The target was a probable lipoprotein from Bacteroidota, possibly just one domain of it. Its binding site mixed hydrophobic and aromatic side chains with several acidic ones, and the binder was a nanobody.

Target sequence: MEKLKFTLLSLCFVLFSCKNDMKFEKSGWNQKGDLNSYKNRENMLEDLTNNHKLKGISYSKVIDLLGLPENYSDEKFNTLSYNIVTEYGNDIDPVYIKILEIKLTKDSIVENYKIVEIEN

Starting nanobody: QVQLQESGGGLVQAGGSLRLSCAASGNILRINIMGWYRQAPGKEREFVASITSSRRAFYADSVKGRFTISRDNAKNTVYLQMNSLKPEDTAVYYCAVVVPINPSGLTGEDYWGQGTQVTVSS

Predicted starting complex, target first:
Amino acid sequence: MEKLKFTLLSLCFVLFSCKNDMKFEKSGWNQKGDLNSYKNRENMLEDLTNNHKLKGISYSKVIDLLGLPENYSDEKFNTLSYNIVTEYGNDIDPVYIKILEIKLTKDSIVENYKIVEIEN
Amino acid sequence: QVQLQESGGGLVQAGGSLRLSCAASGNILRINIMGWYRQAPGKEREFVASITSSRRAFYADSVKGRFTISRDNAKNTVYLQMNSLKPEDTAVYYCAVVVPINPSGLTGEDYWGQGTQVTVSS
């Protein structure tokens, strides 16, 4: 019965598809996992960016929607950072990080956002 | 580890003023963001004000013009001057800070105070 030699690749593909299907909701977005990582942010990111208005809202509305950012950078000129994925090696600095960067205007309105990946 | 100590809450009549303080202590490289949040009974915790290390301030619409946030970076202390207080400002006020957990500053950790009660009587 060679047809029972089921492809494990199909199971992995189904699992990957489920990762990106989560509807955004604030409590799930802020749910912590291990080592200050976030359990659901990567899976909610597509719904957040497609179905929730980010451009043109104020800083206070960003905080109401997403909660506290992990960083605010004057060096990148009014940029908020939300960690999506964080992977640590044996060091306190991450070896891989995926970030939602939100840039504000001088009037503290969301101008644009982007996904940034940083690797060791 | 970082500990936060709020002070300055209390009972005040409408139209009055209070000044909240929050001092951060512990193993702190620097503090990126300091802020104030509040929670009234039966309501969700809401943003009030925050201030960056370069002292750029942000406010909720409900408090603009009445509240002023400031910080003393040498003392790792954030303040909230609350003027023209209204009964709807009654809440537990929480201090929160975001501290980088590595020298790169790409990741941060949030720490929260125990809260201080503000009660505004009519």

Residues are numbered sequentially along each chain, without an antibody scheme. At the start, the nanobody's framework covered target Tyr59, Ile63 and Leu68, its CDR1 and CDR2 loops gathered around target Tyr72, and CDR3 reached target Asp93 and Ile97.

Nothing was tested at the bench: all structures and effects on binding were computed. Each trial altered the best design so far, called the parent sequence.

## Trial 1: Position 108

Changing glycine 108 to serine replaced a CDR3 residue that only grazed target Glu70. The substitution was predicted to strengthen binding and was kept. Serine rested against Glu70 and formed hydrogen bonds with it, probably securing a loose contact.

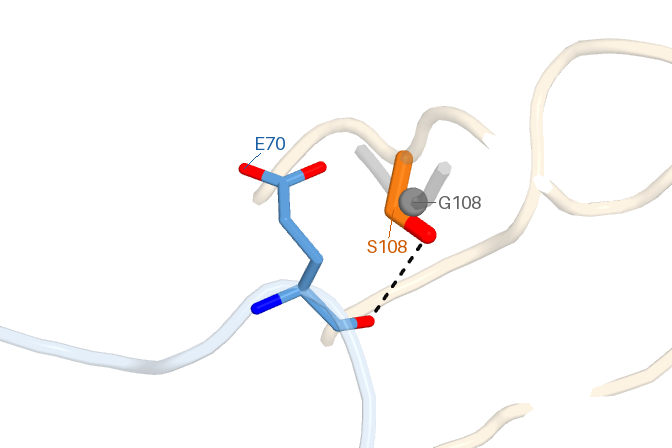
Glycine 108 to serine beside target Glu70, with the old residue gray, the new one orange and the target blue. Dashes in these pictures mark polar contacts in a single prediction; the discussion ignores those that don't recur across predictions.

## Trial 2: Positions 102 and 110

Two substitutions came together, asparagine 102 to serine and aspartate 110 to leucine. Asn102 had touched target Ile92 and Asp93, while Asp110 had a salt bridge to target Lys32. The pair was predicted to be deleterious and was dropped. Ser102 hydrogen-bonded to Asp93, but Leu110 only brushed target Leu68. Giving up the bridge for so little may have been costly, though neither change was tested alone.

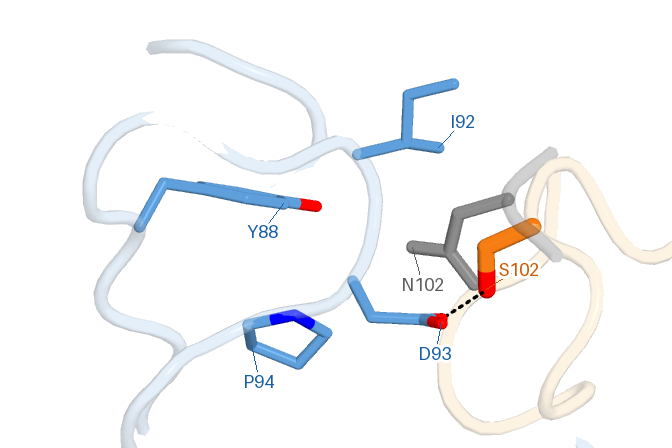
Asparagine 102 to serine, near target Ile92 and Asp93.

## Trial 3: Positions 102 and 107

Asparagine 102 to serine returned, now with threonine 107 to isoleucine. Asn102 lay against target Ile92 and Asp93, and Thr107 hydrogen-bonded to target Tyr88. Predicted to be beneficial together, both entered the parent sequence. Ser102 added a hydrogen bond to Asp93, and Ile107 settled against target Asn36 and Pro94. Either the new bond or nonpolar contact with the proline ring could explain the gain.

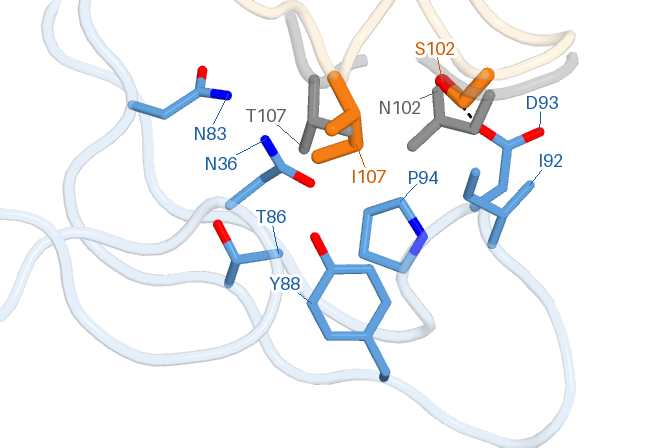
Threonine 107 to isoleucine and asparagine 102 to serine, among target Asn36, Tyr88, Asp93 and Pro94.

## Trial 4: Positions 32 and 106

Next came asparagine 32 to histidine in CDR1 and leucine 106 to glutamine in CDR3. Asn32 hydrogen-bonded to target Asn71 and the Glu70 backbone, while Leu106 leaned on target Ile97 and Ile118. The combination was predicted to be neutral and was not adopted. His32 kept the Asn71 bond, and Gln106 exchanged Ile118 for a hydrogen bond to target Asn120, so gains and losses may have cancelled.

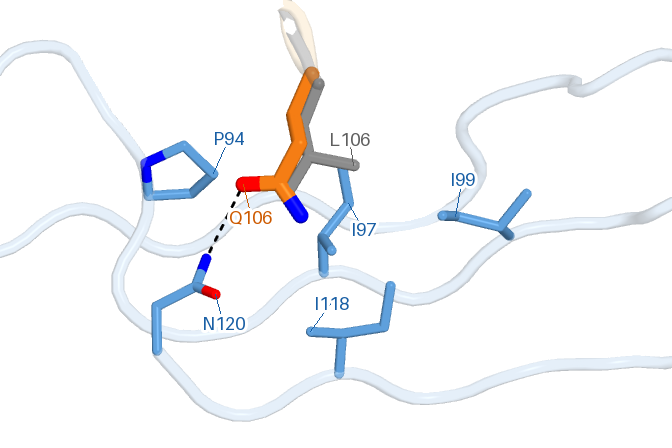
Leucine 106 to glutamine, with target Ile97, Ile118 and Asn120.

## Trial 5: Position 102

Serine 102 to glycine removed a side chain that touched target Ile92 and hydrogen-bonded to target Asp93. Binding was predicted to weaken, so serine stayed. Glycine hardly reached either residue, suggesting that the small hydroxyl side chain helped anchor the loop.

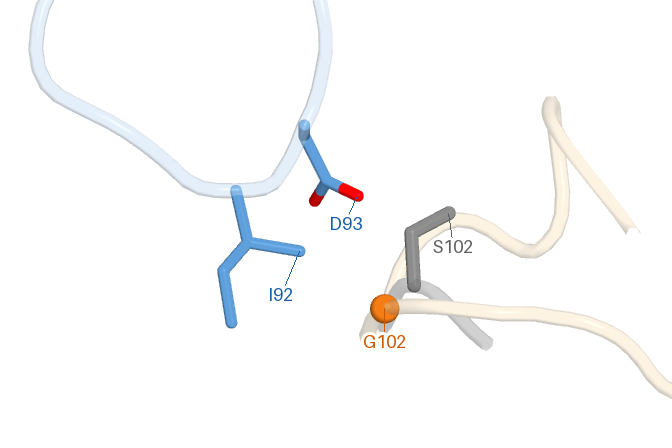
Serine 102 to glycine, beside target Ile92 and Asp93.

## Trial 6: Positions 103 and 106

This trial combined proline 103 to arginine with leucine 106 to isoleucine. Pro103 skimmed target Ile92 and Asp93, and Leu106 contacted target Ile97 and Ile118. The pair was predicted to be harmful and was discarded. Arginine formed no salt bridge with Asp93, and isoleucine lost Ile118. Poorer packing or the loss of proline's rigidity could have been responsible.

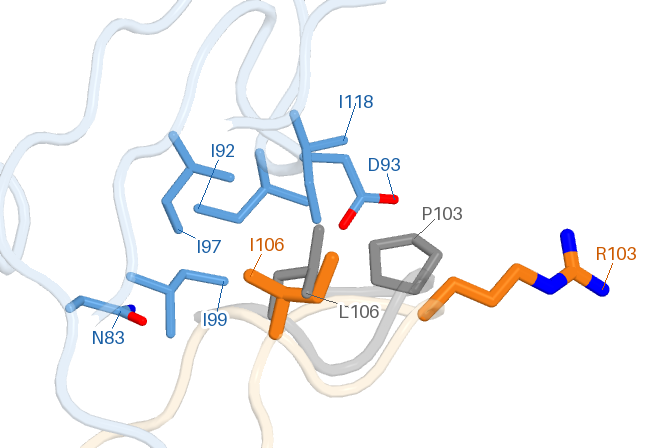
Leucine 106 to isoleucine and proline 103 to arginine, near target Asp93, Ile97 and Ile118.

## Trial 7: Positions 32 and 106

Asparagine 32 to tyrosine accompanied leucine 106 to isoleucine. The asparagine had bonded to target Glu70 and Asn71, and the leucine had touched target Ile97 and Ile118. Together they were predicted to weaken binding, leaving the parent sequence unchanged. Tyr32 lay against Asn71 without either hydrogen bond, while Ile106 traded Ile118 for target Ile99. Either loss might have mattered.

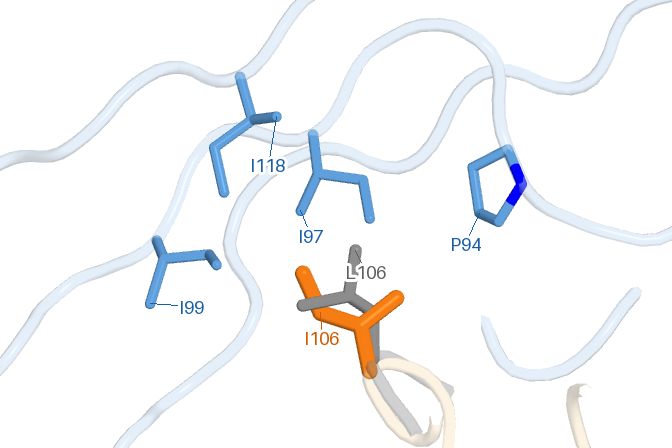
Leucine 106 to isoleucine, among target Ile97, Ile99 and Ile118.

## Trial 8: Position 32

Asparagine 32 to arginine, on its own, replaced the hydrogen-bond partner of target Glu70 and Asn71. It was predicted to be damaging and was set aside. Arginine kept only the Asn71 bond, and binder Phe58, Val98 and Ile107 each lost a contact. Despite the acidic surroundings, the long cationic side chain may have unsettled the fit.

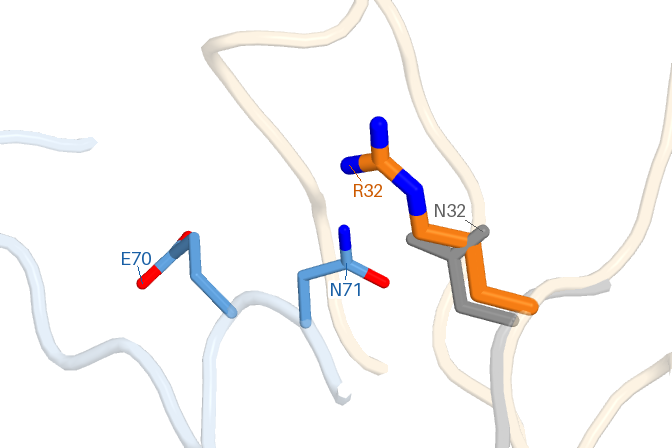
Asparagine 32 to arginine, beside target Glu70 and Asn71.

## Trial 9: Position 110

Aspartate 110 to glutamine changed the CDR3 residue that formed a salt bridge with target Lys32. This was predicted to be advantageous, and it joined the parent sequence. Glutamine gave up the bridge and nestled against target Leu68, which leucine at this position had scarcely reached. The bridge thus seemed dispensable when another contact replaced it.

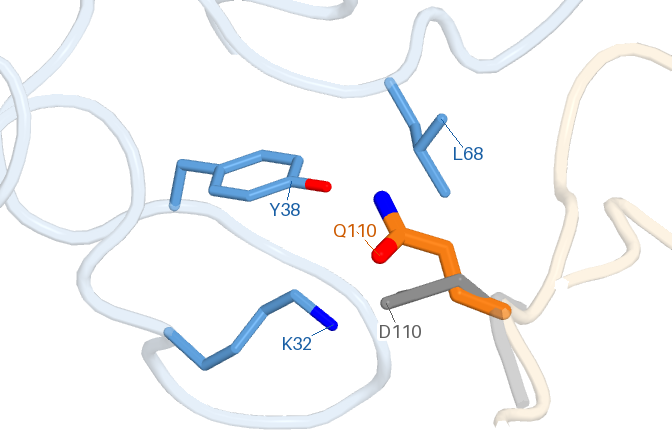
Aspartate 110 to glutamine, with target Lys32, Tyr38 and Leu68.

## Trial 10: Position 102

Serine 102 to phenylalanine put an aromatic ring where serine met target Ile92 and Asp93. The prediction was for weaker binding, and serine remained. The ring contacted target Pro94 instead, and binder Ser104 also lost its hydrogen bonds to Asp93. The added bulk probably displaced this stretch of loop.

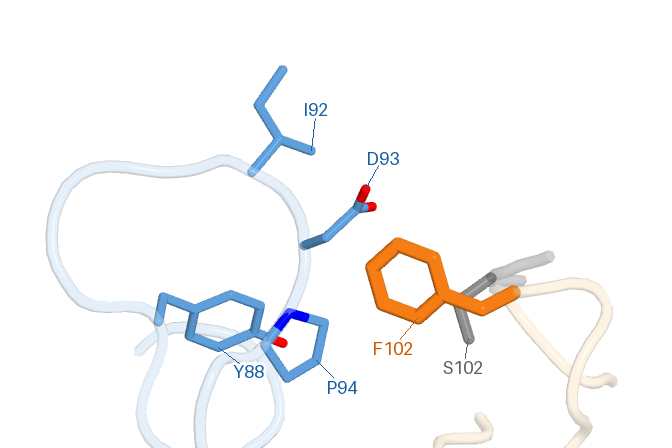
Serine 102 to phenylalanine, near target Ile92, Asp93 and Pro94.

## Trial 11: Position 106

Leucine 106 to proline altered a residue whose side chain touched target Ile97 and Ile118 and whose backbone hydrogen-bonded to target Asn83. Predicted to be severely deleterious, it was rejected. Only the Ile97 contact survived. Proline lacks a backbone NH and restricts loop shape, which may explain why it lost the Asn83 bond that glutamine and isoleucine had preserved.

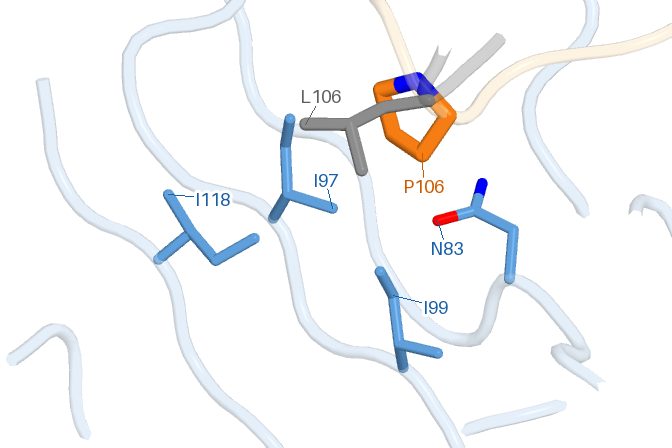
Leucine 106 to proline, with target Asn83, Ile97 and Ile118.

## Trial 12: Position 54

In CDR2, serine 54 to methionine replaced a side chain hydrogen-bonded to target Asp74. The substitution was predicted to be tolerated but brought no clear gain, so serine stayed. Methionine rested against Asp74 without the bond, suggesting that it contributed little.

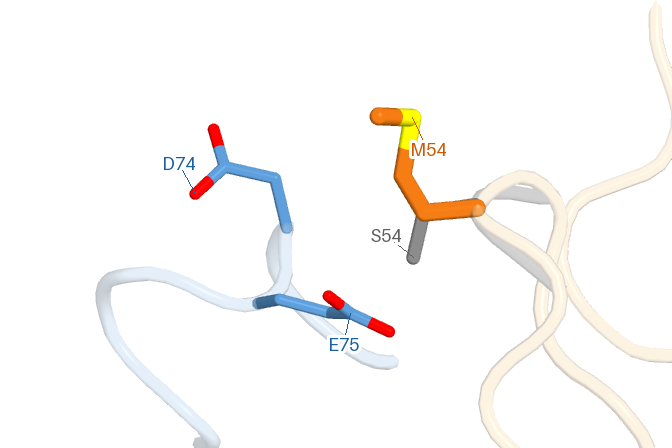
Serine 54 to methionine, beside target Asp74 and Glu75.

## Trial 13: Position 52

Threonine 52 to phenylalanine enlarged a CDR2 residue lying against target Tyr72. It was predicted to be harmful and was not kept. The ring reached target Tyr59 and Leu80 as well, but binder Asn32 and Arg56 lost their hydrogen bonds to Tyr72. The extra packing apparently could not repay that disruption.

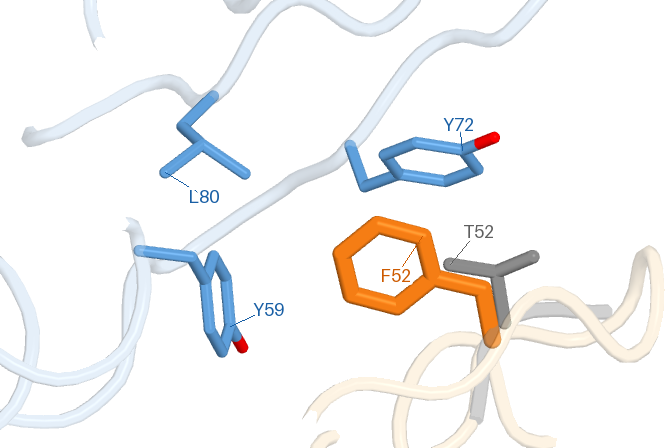
Threonine 52 to phenylalanine, among target Tyr59, Tyr72 and Leu80.

## Trial 14: Position 107

Isoleucine 107 to tryptophan changed the CDR3 side chain seated against target Asn36 and Pro94. Binding was predicted to weaken sharply, and isoleucine was retained. Tryptophan touched Pro94 and target Ile97, while binder Ser102 and Ser104 lost contacts around target Asp93. The large ring likely pushed the neighbouring loop out of place.

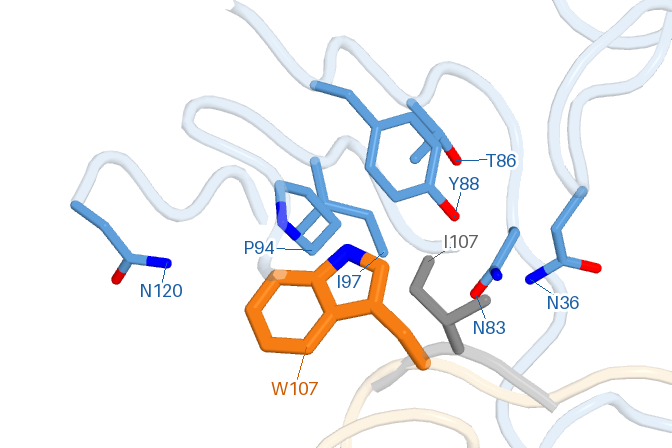
Isoleucine 107 to tryptophan, near target Asn36, Pro94 and Ile97.

## Trial 15: Position 104

Serine 104 to aspartate replaced a CDR3 residue that hydrogen-bonded to target Asp93 through both backbone and side chain. The change was predicted to be damaging and was dropped. Asp104 made no lasting target contact, and binder Ser102 lost its hold too, plausibly because the two carboxylates repelled each other.

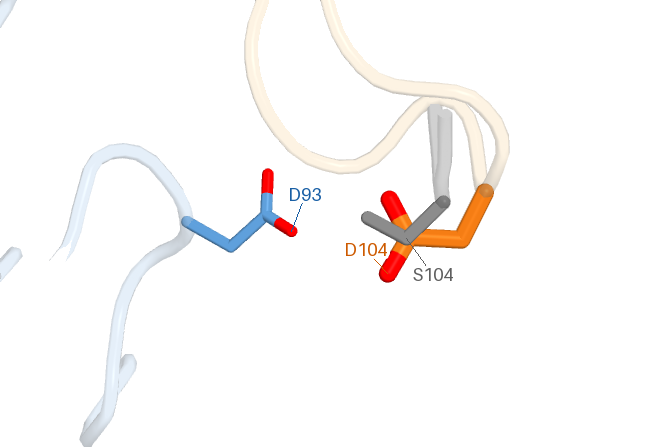
Serine 104 to aspartate, with target Asp93.

## Trial 16: Position 54

Serine 54 to alanine removed the hydroxyl bonded to target Asp74. This was predicted to be harmless, and the parent sequence stood. Alanine had no persistent target contact, again suggesting that this position carried little weight.

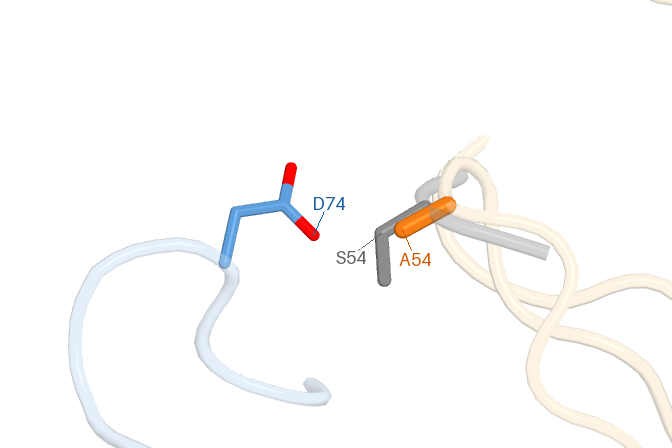
Serine 54 to alanine, near target Asp74.

## The best design

The best design came from trial 9 and carried glycine 108 to serine, asparagine 102 to serine, threonine 107 to isoleucine and aspartate 110 to glutamine, all in CDR3. It was predicted to bind far better than the starting nanobody, with a confidently modelled interface.

Final sequence: QVQLQESGGGLVQAGGSLRLSCAASGNILRINIMGWYRQAPGKEREFVASITSSRRAFYADSVKGRFTISRDNAKNTVYLQMNSLKPEDTAVYYCAVVVPISPSGLISEQYWGQGTQVTVSS

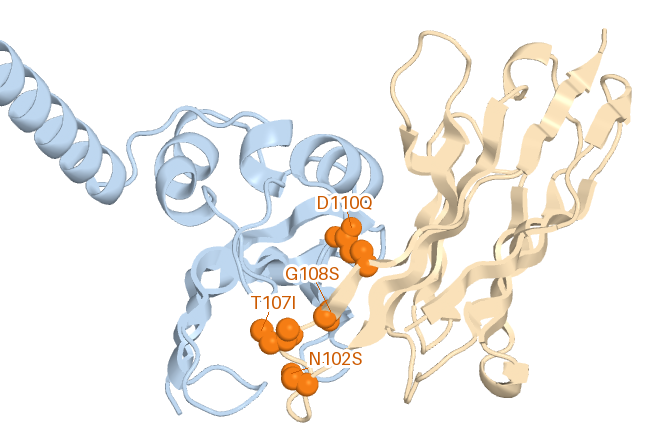
The whole final complex, with the target pale blue, the binder pale orange and side chains that differ from the start as orange spheres.

## What this target wants

The predictions favored small hydrogen-bonding side chains at binder positions 102 and 104, facing target Asp93, and serine at 108 against target Glu70. Between them, they favored medium-sized hydrophobic residues: Leu106 on target Ile97 and Ile118, with its backbone bonded to target Asn83, and Ile107 on target Pro94. Binder Gln110, beside target Leu68, was preferred to a salt-bridging aspartate.

Elsewhere, binder Asn32, Thr52 and Arg56 held the region around target Asn71 and Tyr72, whereas position 54 was permissive. Binder Tyr37, Phe47, Phe58 and Trp112 covered the surface around target Tyr59 and Leu68, but were never varied. The predictions argued against large rings at binder positions 52, 102 and especially 107, and against arginine at 32, glycine at 102, aspartate at 104 and, strongly, proline at 106.